The target is a bacterial nuclear transport factor 2 family protein.

Target sequence: MKTLEDRLRVLEDLEEIRKLKARYAAACDNNYDADAIAALFTDDAVWDGGTLGIAEGRAAIRKFFARASEFFPFAMHNVMNPIIEIDGDQATAVWNLLQPATMAKGNQAVWLAATYHDEYARTGDGWRFVRLIVRTHFLTPYDEGWARQPFV

Starting binder: SSEEEDEEMRERIEEAADLMEEDGKFSPELIEELREIAESYSSEDPDASHSFAYFAVYYFLGR

All structures and outcomes here are computed predictions, not experimental measurements.

## Candidate 1

Problem: What does glutamine in place of Phe55, in the binder's third helix, do?

Solution: It is predicted to weaken binding, so the starting binder remains the working design. Phe55 nestles among target Leu52, Phe64, Phe71 and Phe72. The candidate cannot be placed reliably, but polar glutamine probably suits this hydrophobic patch poorly.

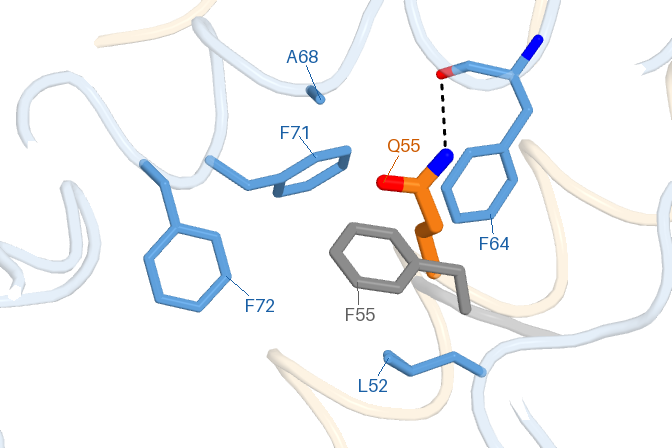
Glutamine (orange) in place of binder Phe55 (gray), with target Leu52, Phe64, Phe71 and Phe72 (blue). These views use one predicted model apiece and draw its polar contacts as dashes; a bond that most other predictions lack is treated as absent in the text.

## Candidate 2

Problem: What about leucine in place of binder loop residue Phe26, with aspartate in place of third-helix Tyr58?

Solution: The pair ranks far worse. Phe26 lies against target Glu70, Phe71 and Ala104, and Tyr58 against target Leu52. The new geometry is uncertain, and losing either ring could be responsible.

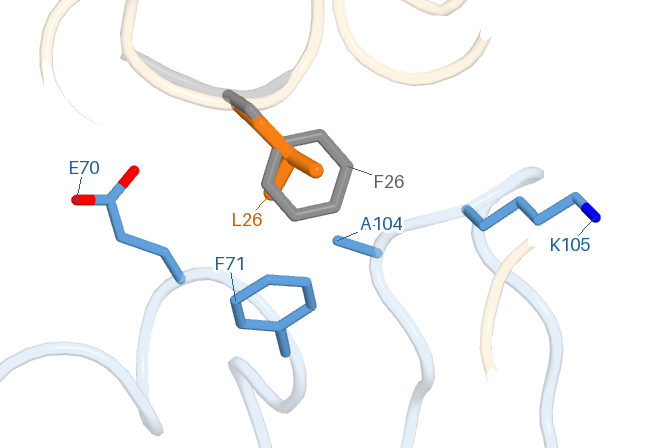
Leucine in place of Phe26, with target Glu70, Phe71 and Ala104.

## Candidate 3

Problem: How does the binder fare with arginine in place of second-helix Glu39 and leucine in place of third-helix Phe52?

Solution: It ranks better, and both edits are kept. Position 39 has no lasting target contact either way. Leucine retains target Arg67 but gives up Phe71, which binder Ala56 now meets, while binder Ser51 loosens from target Ile54. Neither edit can be credited alone.

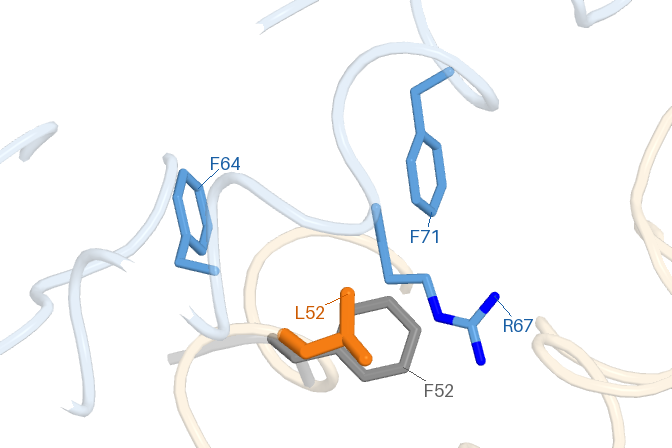
Leucine in place of Phe52, with target Phe64, Arg67 and Phe71.

## Candidate 4

Problem: What follows from valine in place of Asp23 and tryptophan in place of Glu33, in the binder's first and second helices?

Solution: The calculation disfavors them. Position 23 trades a hydrogen bond to the target's Gly106 backbone for contact with Lys105. Tryptophan touches target Lys63 but forfeits the salt bridge to Arg67, which also loses contact with binder Leu52. The lost polar bonds may outweigh the new packing.

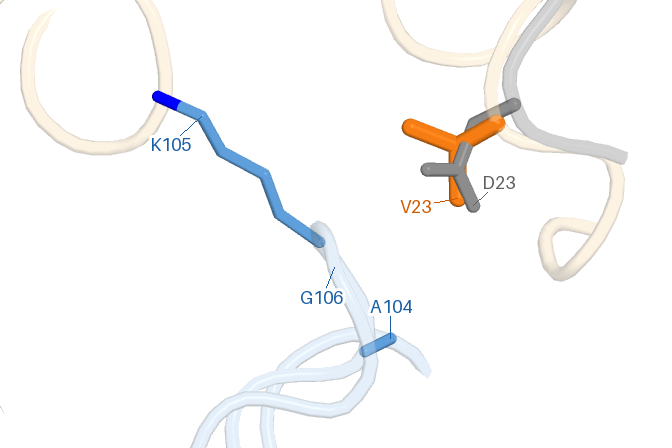
Valine in place of Asp23, with target Lys105 and Gly106.

## Candidate 5

Problem: What if the binder's third helix carries tryptophan in place of Leu52 and isoleucine in place of Phe55?

Solution: This is predicted to weaken binding greatly. Tryptophan keeps target Arg67, adds Phe64, Ala68 and Phe71, and hydrogen-bonds to the Phe64 backbone. Isoleucine, however, loses target Phe64 and Phe72, and binder Tyr58 and Tyr59 shed some contacts. The gains, including a salt bridge from binder Asp47 to target Lys63, apparently cannot compensate.

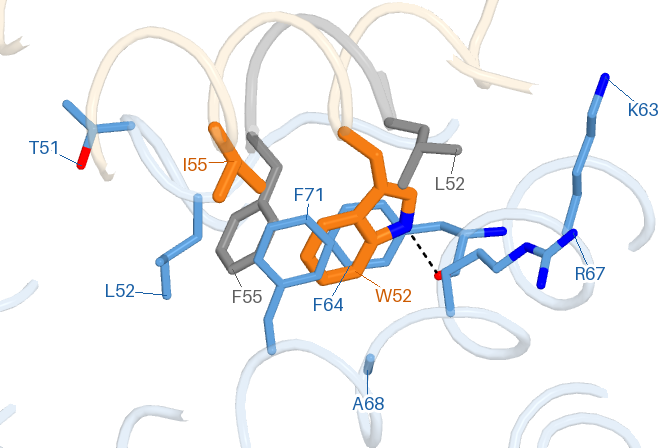
Tryptophan in place of binder Leu52 and isoleucine in place of Phe55, with target Phe64, Arg67 and Phe71.

## Candidate 6

Problem: How does methionine in place of the binder's loop residue Phe26 fare?

Solution: It ranks worse. Methionine keeps target Glu70 and Phe71 but misses Ala104, suggesting that a broad ring spans this site better.

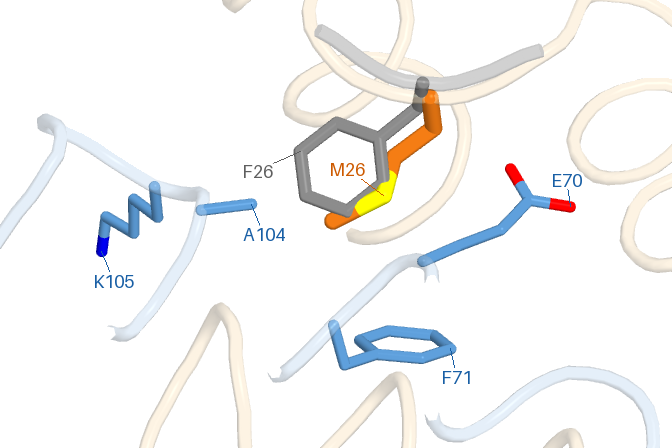
Methionine in place of Phe26, with target Glu70, Phe71 and Ala104.

## Candidate 7

Problem: What about glycine in place of Lys25, in the same binder loop?

Solution: The edit is disfavored by the calculation. Lysine only grazes target Ala104 and Asn107, and glycine holds no contact, so the interface explains little. Glycine may make the loop too flexible.

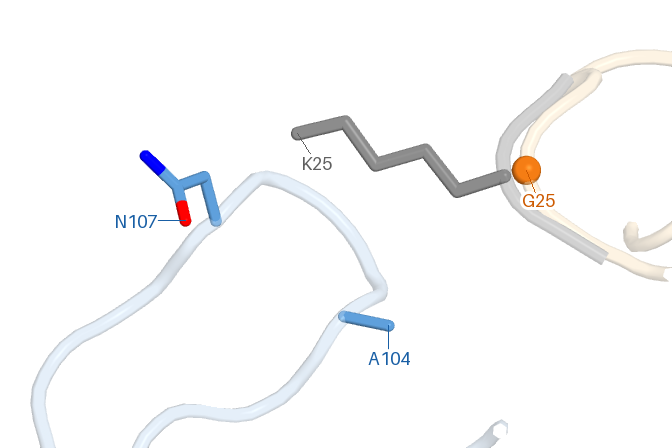
Glycine in place of Lys25, with target Ala104 and Asn107.

## Candidate 8

Problem: What do aspartate in place of Ser51 and tyrosine in place of Leu52 do in the binder's third helix?

Solution: They rank far worse. Ser51 skims target Ile54, Ala55 and Phe64, while the leucine rests on target Arg67. No dependable complex emerges, but a charge beside hydrophobic residues, tyrosine's bulk, or both may be costly.

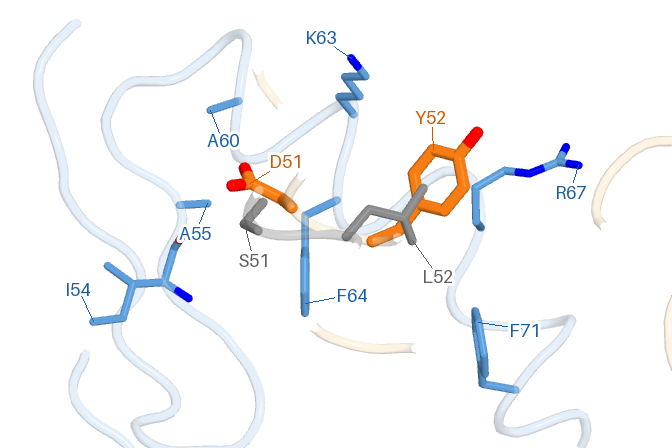
Aspartate in place of Ser51 and tyrosine in place of binder Leu52, with target Ile54, Phe64 and Arg67.

## Candidate 9

Problem: What happens with aspartate in place of binder loop residue Ser27 and valine in place of Phe55?

Solution: The calculation strongly disfavors the pair. Ser27 hydrogen-bonds to target Glu70, which aspartate might repel, and valine may underfill Phe55's aromatic patch. The model is too uncertain to confirm either idea.

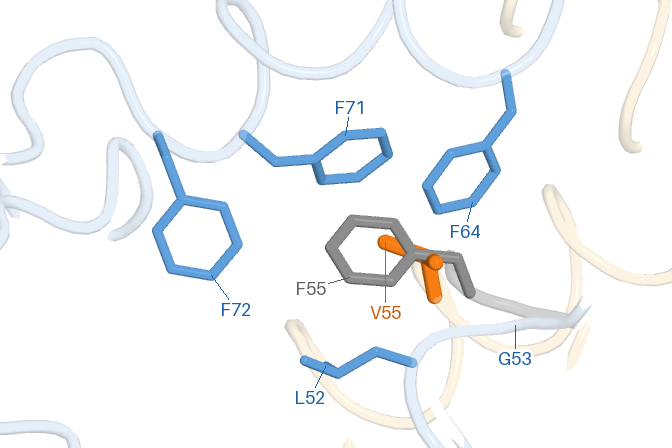
Valine in place of Phe55, with target Leu52, Phe64, Phe71 and Phe72.

## Candidate 10

Problem: How does the binder respond to tyrosine in place of both first-helix Met20 and third-helix Phe60?

Solution: It ranks far worse. Met20 leans on target Phe71, and Phe60 on target Lys105. With no trustworthy placement for the candidate, the cause remains unclear.

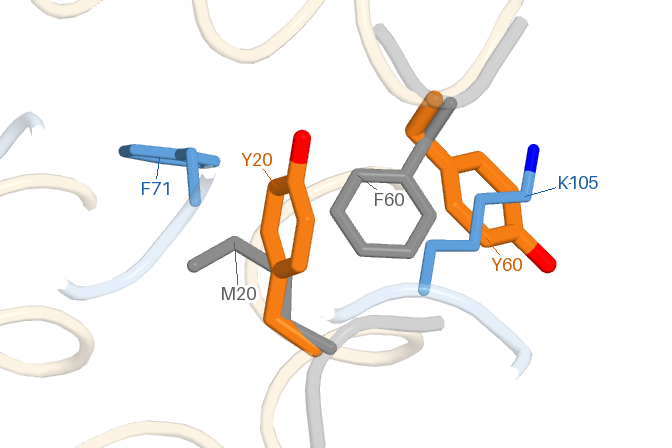
Tyrosine in place of both Met20 and Phe60, with target Phe71 and Lys105.

## Candidate 11

Problem: What about aspartate in place of Glu29 and valine in place of Leu30, in the binder's second helix?

Solution: Together they are predicted to weaken binding. Position 29 just brushes target Arg67 either way. Valine keeps target Arg67 and Glu70 but loses Phe71, so leucine's longer reach may matter.

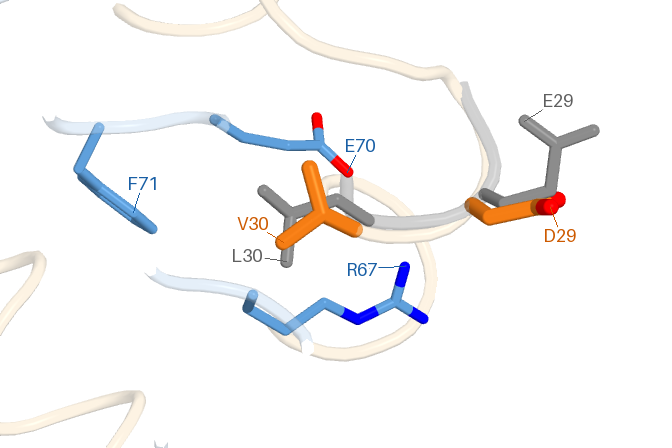
Aspartate in place of Glu29 and valine in place of Leu30, with target Arg67, Glu70 and Phe71.

## Candidate 12

Problem: What does phenylalanine in place of Ser51 do in the binder's third helix?

Solution: It ranks far better and joins the working design. Where serine hardly reaches target Ile54, Ala55 and Phe64, the ring presses against them and against Trp47 and Gly53. It probably buries hydrophobic surface that serine leaves uncovered.

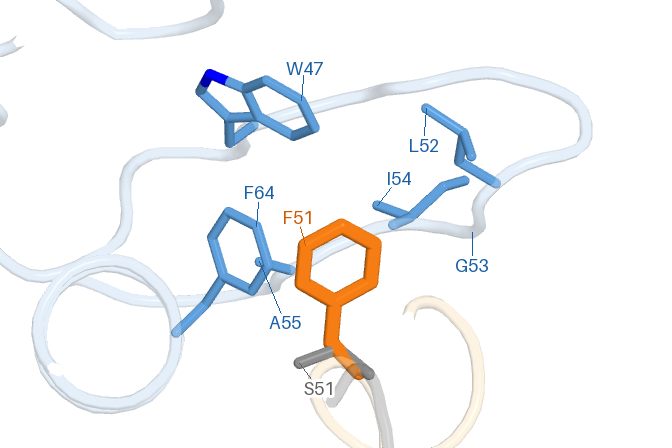
Phenylalanine in place of Ser51, with target Trp47, Ile54 and Phe64.

## Candidate 13

Problem: What if the binder has glutamate in place of Asp23 and threonine in place of third-helix Tyr54?

Solution: The calculation favors the pair, and both carry forward. In the working design, Asp23 only skirts target Ala104 to Gly106; the longer glutamate lies along Lys105 and hydrogen-bonds to the Gly106 backbone. Position 54 stays peripheral, and binder Leu52 loses a contact with target Phe71. Glutamate's reach may help, though its effect is not isolated.

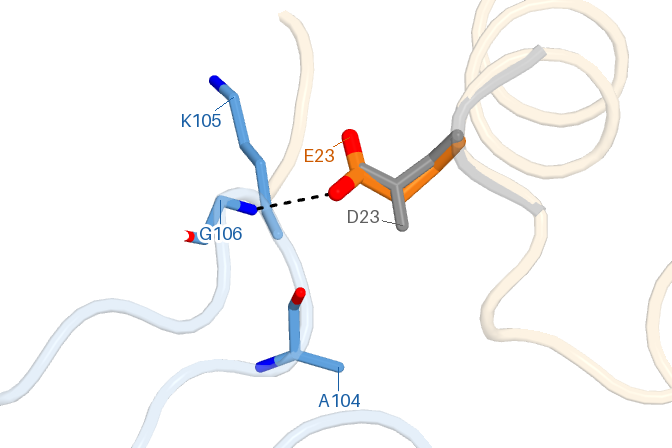
Glutamate in place of Asp23, with target Ala104, Lys105 and Gly106.

## Candidate 14

Problem: How do valine in place of binder Leu52 and glutamate in place of Phe60 fare?

Solution: They are predicted to weaken binding sharply. The original residues rest against target Arg67 and Lys105, respectively. The new arrangement is unresolved, but nonpolar contact with these long side chains may matter more than offering an opposite charge.

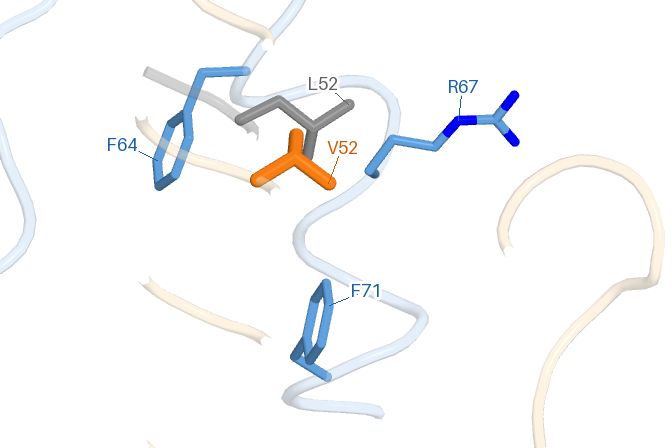
Valine in place of binder Leu52, with target Phe64, Arg67 and Phe71.

## Candidate 15

Problem: What follows from glutamine in place of binder Glu23 and arginine in place of Glu33?

Solution: The candidate ranks far worse. Glutamine preserves Glu23's contacts, but arginine loses the salt bridges to target Lys63 and Arg67, making charge reversal the likelier cause. Binder Ala48 and Ser49 also part from target Ala59 and Lys63.

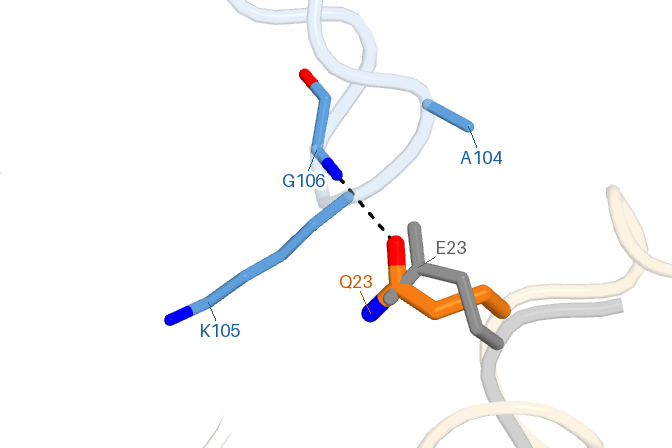
Glutamine in place of Glu23, with target Lys105 and Gly106.

## Candidate 16

Problem: What about glutamine in place of binder Glu33 and tyrosine in place of Phe55?

Solution: This is heavily disfavored by the calculation. Tyrosine keeps Phe55's partners, while glutamine loses the salt bridges. Binder Ala48 and Ser49 again lose contacts, although Phe51 and Phe60 gain some. The missing charge, a hydroxyl in hydrophobic surroundings, or both could explain it.

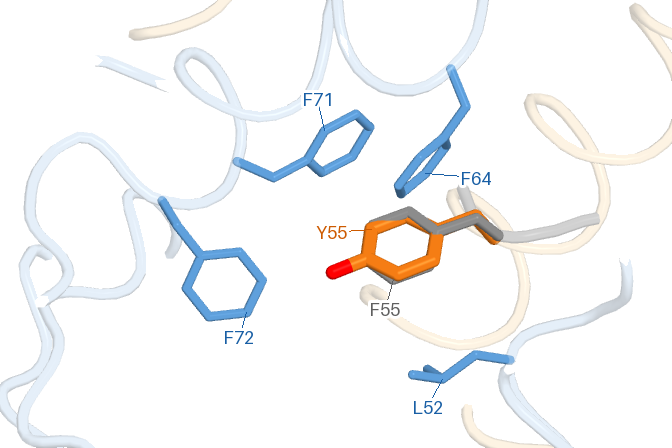
Tyrosine in place of Phe55, with target Leu52, Phe64, Phe71 and Phe72.

## What the predictions favor

Candidate 13 is the best design and ranks far better than the start. It carries the new residues Glu23, Arg39, Phe51, Leu52 and Thr54.

Final binder: SSEEEDEEMRERIEEAADLMEEEGKFSPELIEELREIARSYSSEDPDASHFLATFAVYYFLGR

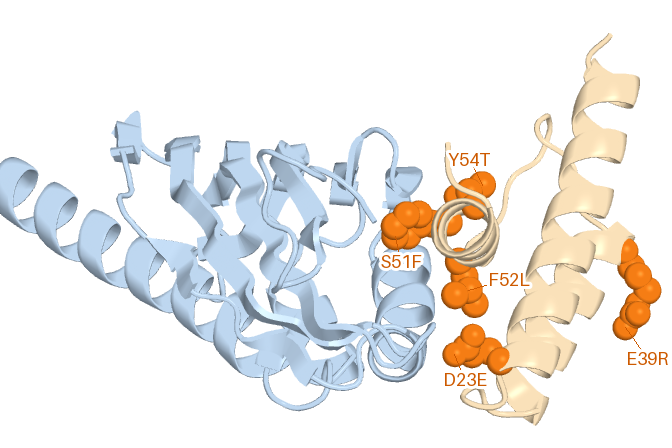
The final complex, with the target pale blue, the binder pale orange and the changed side chains as orange spheres.

The predictions favor a hydrophobic center, with phenylalanine at binder positions 51 and 55 covering target Trp47, Ile54, Leu52, Phe64, Phe71 and Phe72. Binder Met20, Phe26 and Leu30 surround target Phe71, as does Tyr59, which also hydrogen-bonds to the target backbone but is never varied. Leucine at 52 and phenylalanine at 60 appear to suit target Arg67 and Lys105.

Around that center, the favored design pairs Glu33 with target Lys63 and Arg67, Ser27 with target Glu70, and Glu23 with the target's Gly106 backbone. The calculation disfavors replacing the rings at binder positions 26 and 55, shortening Leu30, removing the negative charge at 33 and putting glycine at 25, though much of this evidence comes from paired edits.